Designing a minibinder for a bacterial antibiotic biosynthesis monooxygenase domain protein

The surface this binder covers consists of a helix rich in small side chains, the loop that follows it, and a little of the neighboring strands. It belongs to a bacterial antibiotic biosynthesis monooxygenase domain protein.

Target sequence: MHNVGDILWPESFRWRVAMTVIISGYLDFENPEDVPKLIASARPHIEGALSEEGCIAYSWTEDHLTRGRIWVYEEWSSSETLSAHLKSHWYTDMAGHLASYSMKPGAVVKKYRVDLEEPVYDEDGNPRGDFFTADG

Starting binder, 77 residues: NKVDNLEKNVNKVAEVPGDDVEYLLMATHHLILYVDSIDTDDEDDRRRLRRLRRRLRRMRRQAQRLRRQQRRQQRRQ

Here is the predicted structure of the unmutated complex.
Amino acid sequence: MHNVGDILWPESFRWRVAMTVIISGYLDFENPEDVPKLIASARPHIEGALSEEGCIAYSWTEDHLTRGRIWVYEEWSSSETLSAHLKSHWYTDMAGHLASYSMKPGAVVKKYRVDLEEPVYDEDGNPRGDFFTADG
Amino acid sequence: NKVDNLEKNVNKVAEVPGDDVEYLLMATHHLILYVDSIDTDDEDDRRRLRRLRRRLRRMRRQAQRLRRQQRRQQRRQ
């Protein structure tokens, strides 16, 4: 809600503009031979997560340079849809599935709240490392 | 068989140095979920699972305590 003079956004204003959440990281497993098996047997959990409201991406892939490493990439339409996923049996089933394998220490799994998203290529087709759509 | 595998994995996590807090918190959380996924009527297995869950909770509390200690030390520097 706005008022003139001392313009106060509603306390839920930030939530009206849903921000995408990216999860990116990796897990290392002691036995590299387990990685293809883990991913193959995780297919029902992966498909389940992909069916959830707000799931934009959900990928578990083998690193071909670092043996035994699985990269995790997820994209959720908002923190609310990620929260629902983290309470779902698709998440708890996957977490339990991962724990049935011998995981090495040193895992890195982080989440990122997206405040700006734009193509890598601009209107002329040039790749850009700077952010160029934010009029700044 | 699942309980034997679970105990093996718990033992491996217990050998990890306590300062890898992010890993320990994640691993203990996942292992508790693995415990909860095992359905058995065997009373010996049920006792083993209860013991392993308690052990995992202790490991998680230790990691949580270290994280608080590390955060306090960082803020004082």

The binder's second helix lies across the target from Tyr91 to Ala107, while its first helix and a connecting loop add hydrogen bonds. Each candidate mutates the baseline, meaning the best design so far. All structures and binding effects here are computed estimates that only experiments could confirm.

Problem 1. Binder Leu31 rests on target Ala99, and binder Tyr34 covers target Gly96, Ala99 and Ser100. Is the binder improved by L31F with Y34W?

Solution. It appears not; predicted binding worsens greatly, and no reliable bound arrangement emerges. Two larger side chains may crowd the target helix.

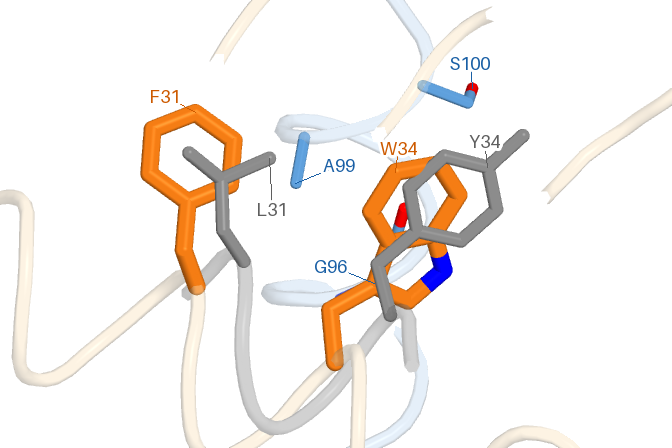
L31F and Y34W near target Gly96, Ala99 and Ser100, with old side chains gray, new ones orange and target residues blue. These views use one predicted model apiece and draw its polar contacts as dashes; the text follows the consensus of the predictions, so the two can differ.

Problem 2. Binder His30, in the second helix, touches target Ala95. If H30Y went in, would the complex be more or less stable?

Solution. More stable, by prediction, and H30Y joins the baseline. Tyr30 keeps Ala95 and reaches target Leu98 and Met103, probably covering this nonpolar patch better than the smaller, more polar histidine. Binder Asn9 gains a hydrogen bond to the target's Ser100 backbone, although binder Tyr23 and Met26 lose touch with Met103.

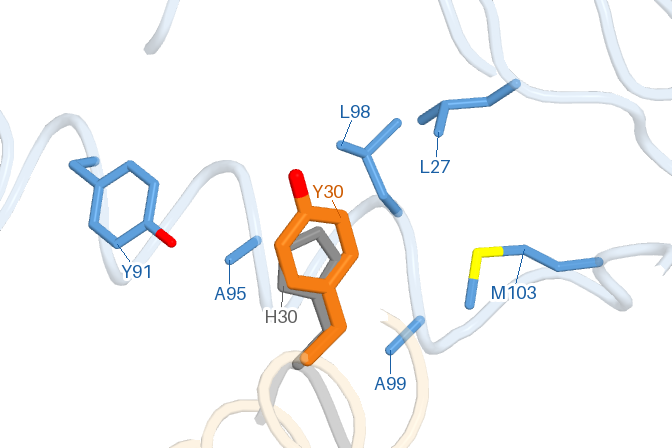
H30Y beside target Ala95, Leu98 and Met103.

Problem 3. Binder Asp20 hydrogen-bonds to the backbone of target Gly106, and binder Tyr23 lies against target Lys104 and Pro105. Will D20P with Y23N let the binder engage more strongly?

Solution. No, far less strongly in the prediction, which yields no dependable complex. Proline cannot supply that hydrogen bond and asparagine offers little packing surface, so either could loosen the hold on the target loop.

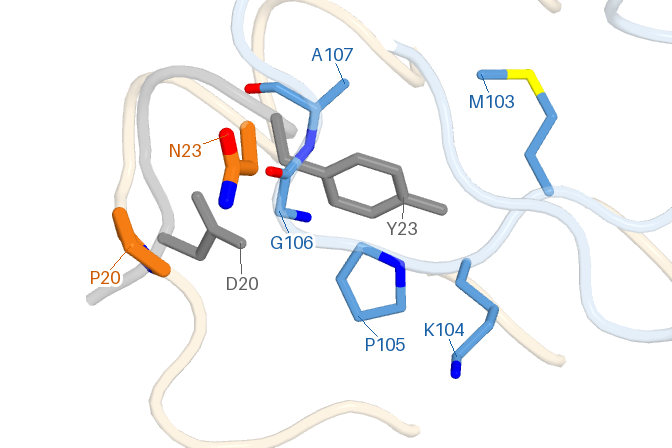
D20P and Y23N by target Lys104, Pro105 and Gly106.

Problem 4. Binder Tyr30 contacts target Ala95, Leu98 and Met103, while binder Leu33 meets target Thr92. With Y30F and L33A, is binding tightened or loosened?

Solution. Tightened, as modelled, and both mutations carry forward. Phe30 keeps the same partners, Ala33 touches Ala95, and binder His29 now leans against target Tyr91. Shedding the hydroxyl may suit the nonpolar patch, and a smaller neighbor may let the helices settle together, but these effects cannot be separated.

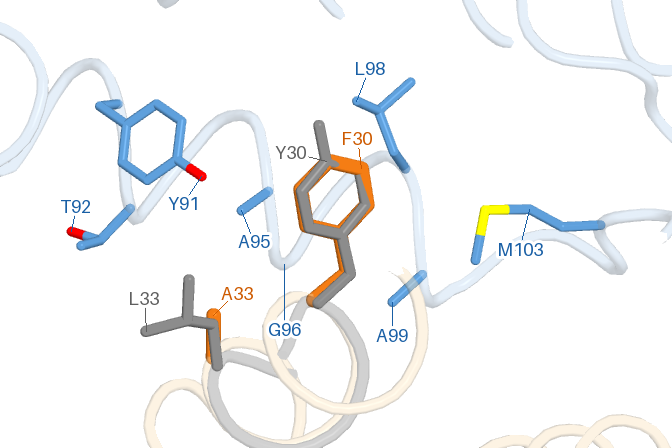
Y30F and L33A facing target Thr92, Ala95, Leu98 and Met103.

Problem 5. Binder Phe30 covers that same patch, with Ala33 on target Ala95 and Tyr34 on target Gly96, Ala99 and Ser100. Is the binder improved by F30W, A33F and Y34L?

Solution. It appears not; computed binding falls steeply. Leu34 keeps tyrosine's partners, Trp30 adds target Leu27 and a hydrogen bond to target Tyr91, and Phe33 reaches target Tyr91 and Thr92. Yet binder His29 loses its hold on Tyr91, suggesting that the bulky rings displace a useful interaction.

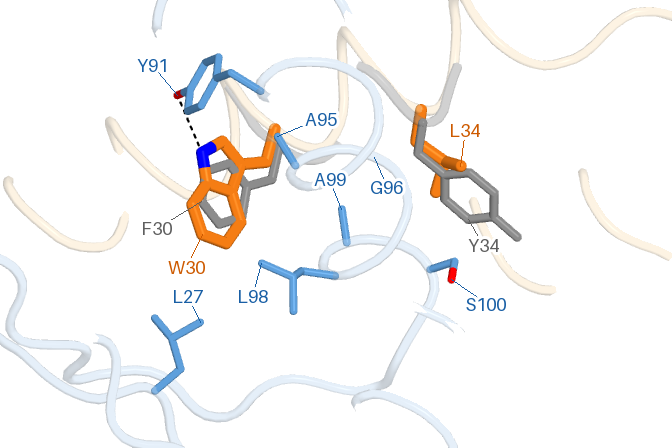
F30W and Y34L with target Leu27, Tyr91, Ala95 and Ala99.

Problem 6. Asn5, in the binder's first helix, hydrogen-bonds to the backbone of target Ser100. Would N5Y make the complex more or less stable?

Solution. Much less stable, the prediction says. Tyr5 touches target Ser100 and Tyr101 and bonds to the Ser102 backbone, but binder Asn9 loses its bonds to the backbone of target Ala99 and Tyr101. The ring apparently gains its contacts at a neighbor's expense.

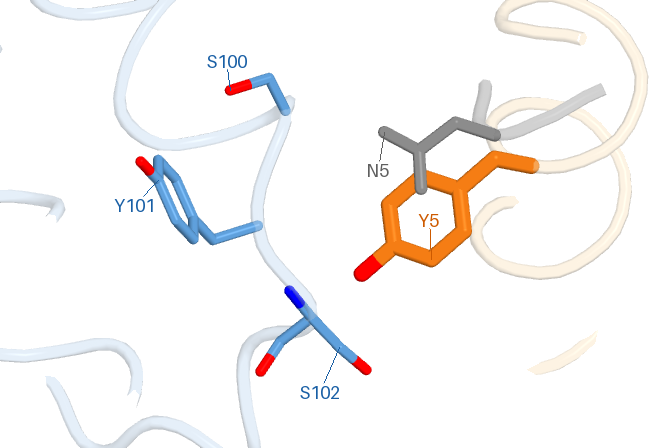
N5Y beside target Ser100, Tyr101 and Ser102.

Problem 7. Binder Tyr34 spans target Gly96, Ala99 and Ser100. Will Y34D let the binder engage more strongly?

Solution. No, it is expected to bind far less strongly. Asp34 reaches only Gly96, and binder Asn9 loses its bond to target Tyr101. A short, charged group probably pays a price for shedding water on a patch with no opposite charge.

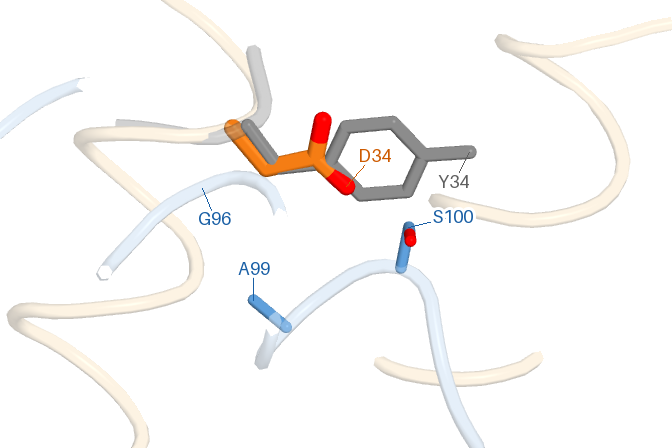
Y34D over target Gly96, Ala99 and Ser100.

Problem 8. Binder Ala33 touches target Ala95. With A33H, is binding tightened or loosened?

Solution. Seemingly neither; predicted binding is about the same, so alanine stays. His33 adds target Thr92, but that contact brings no evident benefit.

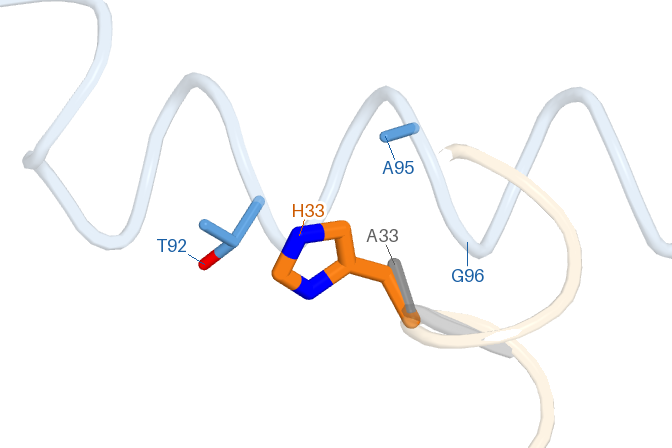
A33H next to target Thr92 and Ala95.

Problem 9. Binder Asn9 bonds to the backbone of target Ala99, Ser100 and Tyr101, and binder Tyr23 rests on target Lys104 and Pro105. Is the binder improved by N9W with Y23L?

Solution. It appears not; modelled binding is far worse, and the binder's placement becomes uncertain. Tryptophan cannot reproduce the compact amide's network of hydrogen bonds, a plausible cause, though losing the ring at position 23 may contribute.

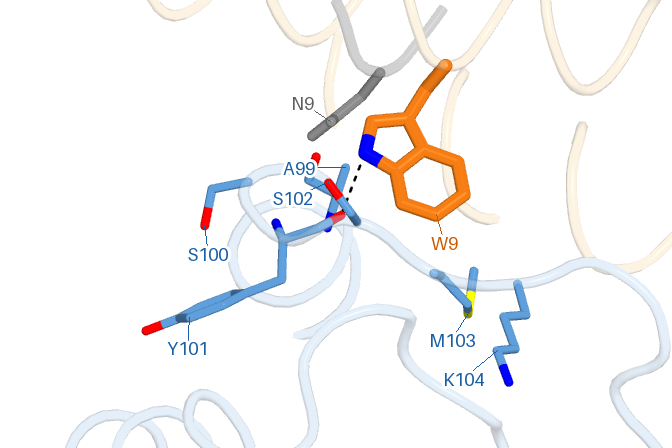
N9W near target Ala99, Ser100 and Tyr101.

Problem 10. Val16, in the binder's loop, touches target Pro105. Binder Tyr23 meets target Lys104 and Pro105, and Tyr34 covers the target's Gly96 patch. Would V16A, Y23A and Y34R make the complex more or less stable?

Solution. Far less stable, as computed. Ala16 and Arg34 keep the old partners, but Ala23 touches only target Gly106. Binder Asp20 loses its bond there, and binder Met26 trades target Leu27 for Val109. Removing the ring may unsettle the fit along the loop, though the other mutations could share the blame.

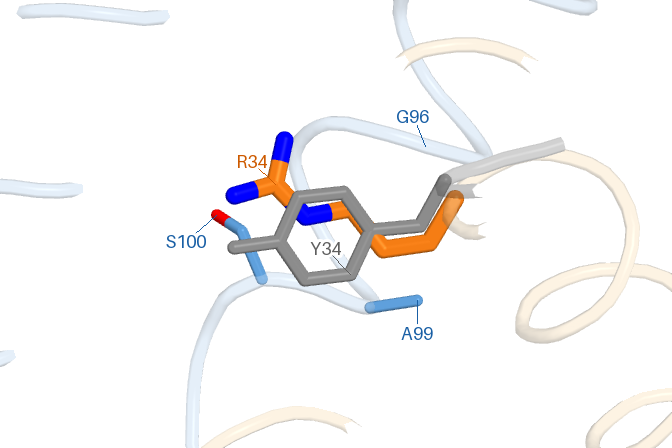
Y34R against target Gly96, Ala99 and Ser100.

Problem 11. Binder Met26 nestles against target Leu27 and Ala107. Binder Lys12 only grazes target Glu30 and Ser102, as binder Ala27 does target Met103. Will K12N, M26S and A27I let the binder engage more strongly?

Solution. No, predicted binding is much weaker, with no trustworthy structure for the complex. Serine may leave a nonpolar gap, and isoleucine may be too bulky for alanine's place.

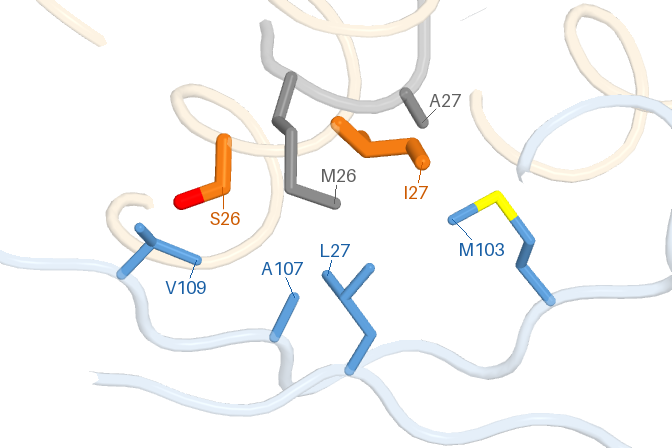
M26S and A27I near target Leu27, Met103 and Ala107.

Problem 12. Binder Ile32 and Gln69, in the second and third helices, make no lasting target contact, while Tyr34 covers target Gly96, Ala99 and Ser100. With I32T, Y34F and Q69R, is binding tightened or loosened?

Solution. Loosened, according to the prediction. Phe34 keeps the same partners and the other two stay off the target, so contacts do not explain the loss. The missing hydroxyl or a less stable binder helix might.

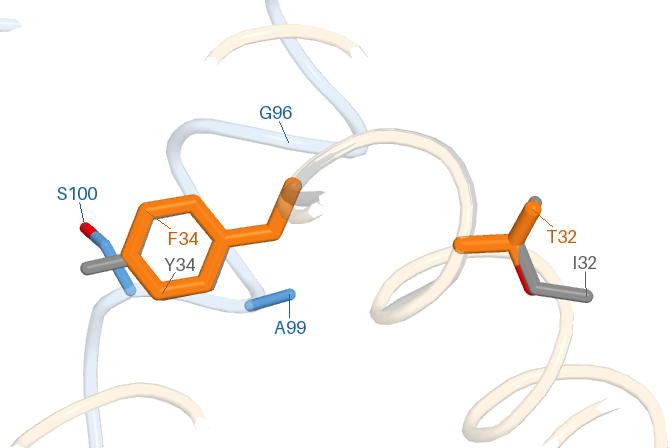
I32T and Y34F with target Gly96, Ala99 and Ser100.

Problem 13. Binder Asn5 bonds to the target's Ser100 backbone, and binder Phe30 sits on target Ala95, Leu98 and Met103. Is the binder improved by N5K with F30M?

Solution. It appears not; computed binding worsens. Both new residues keep the old contacts, leaving the cause unclear. Perhaps these more flexible side chains cost more to hold in place.

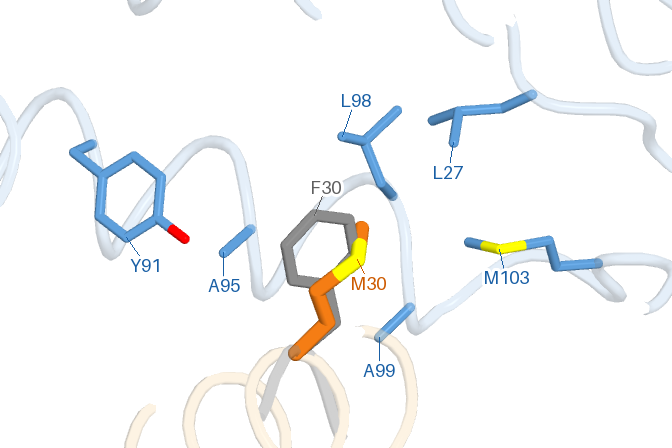
F30M facing target Ala95, Leu98 and Met103.

Problem 14. Binder Val16 touches target Pro105, binder Tyr23 meets target Lys104 and Pro105, and binder Val35 has no regular target partner. Would V16T, Y23F and V35A make the complex more or less stable?

Solution. More stable, as modelled, and all three enter the baseline. Thr16 keeps Pro105, Ala35 stays off the target, and Phe23 adds target Met103. A ring without a hydroxyl may sit better against methionine, but no candidate tests Y23F alone.

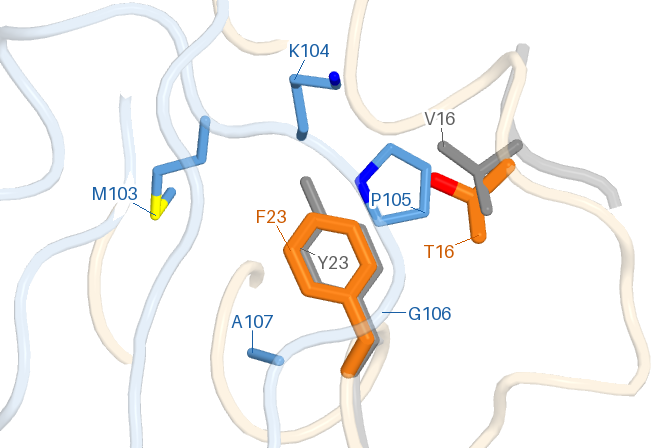
V16T and Y23F along target Met103, Lys104 and Pro105.

Problem 15. Binder Asp20 bonds to the target's Gly106 backbone, Phe30 now contacts target Ala95 and Leu98, and Tyr34 spans target Gly96, Ala99 and Ser100. Will D20Y, F30L and Y34A let the binder engage more strongly?

Solution. No, less strongly, by prediction. Tyr20 exchanges the hydrogen bond for contact with target Pro105 and Gly106, Leu30 keeps its partners, and Ala34 reaches only Gly96. Binder Asn9 also loses its bond to target Tyr101. The lost bonds and coverage probably outweigh the new packing.

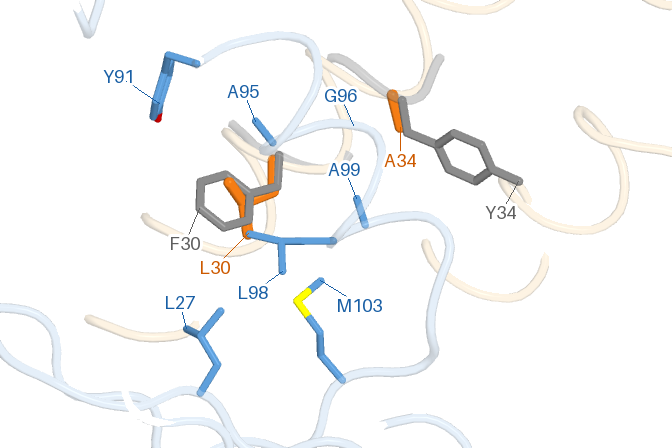
F30L and Y34A over target Ala95, Gly96, Leu98 and Ala99.

Problem 16. The ring of binder Tyr34 lies over target Gly96, Ala99 and Ser100. With Y34I, is binding tightened or loosened?

Solution. Greatly loosened in the prediction, and the binder finds no convincing position. Being nonpolar seems insufficient here, as a branched side chain may fit this shallow surface less well than a flat ring.

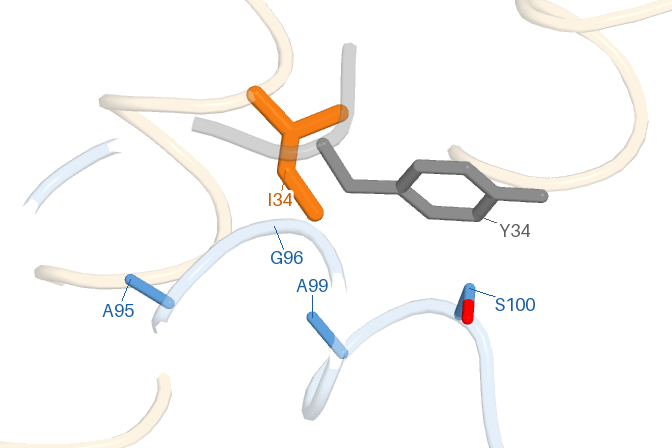
Y34I beside target Gly96, Ala99 and Ser100.

Problem 17. Binder Asn9 bonds to the target backbone from Ala99 to Tyr101, Lys12 now forms a salt bridge with target Glu30, and Leu31 touches target Ala99. Is the binder improved by N9E, K12R and L31E?

Solution. It appears not; expected binding drops sharply. Glu9 and Arg12 both abandon those partners to touch and hydrogen-bond with target Ser102, while Glu31 puts a charge against nonpolar Ala99. Binder Thr16 and Asp20 also lose the target loop. A charged glutamate side chain cannot donate hydrogen bonds as asparagine does, which may be part of the cause.

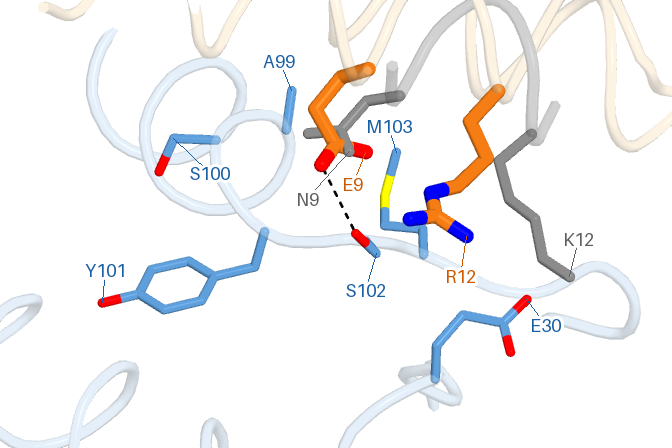
N9E and K12R near target Glu30, Ala99 and Ser102.

The best design is candidate 14, predicted to bind far better than the start. It carries V16T, Y23F, H30F, L33A and V35A.

Final sequence: NKVDNLEKNVNKVAETPGDDVEFLLMATHFLIAYADSIDTDDEDDRRRLRRLRRRLRRMRRQAQRLRRQQRRQQRRQ

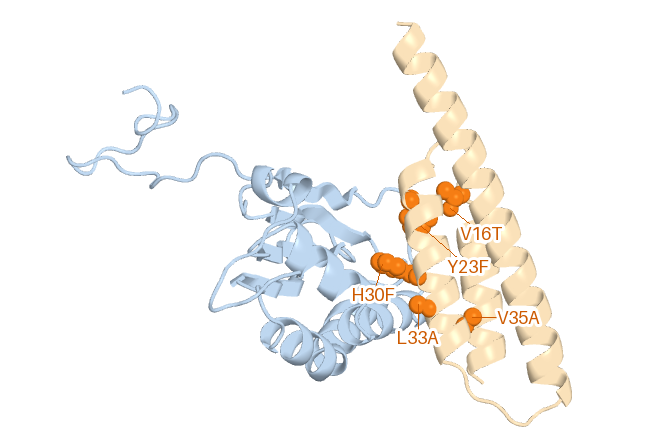
The final complex, with the target pale blue, the binder pale orange and side chains that differ from the start as orange spheres.

The predictions favor three aromatic rings along the binder's second helix: Phe23 on target Met103, Lys104 and Pro105, Phe30 on target Ala95 and Leu98, and Tyr34 on target Gly96, Ala99 and Ser100. Single mutations support a six-membered ring at position 30 and tyrosine at 34, where every candidate with a replacement fares worse. Binder Met26 and Leu31 add nonpolar contact, His29 holds target Tyr91, and alanine suffices at position 33.

Around these rings, the predictions favor short polar side chains that bond to the target backbone, namely binder Asn5, Asn9 and Asp20, with Lys12 paired to target Glu30. They argue against bulk that displaces a neighbor's hydrogen bonds, charge on the patch around target Ala99, and trimming away the rings, though much of this evidence comes from combined mutations. An added contact is worth judging by what the rest of the interface gives up for it.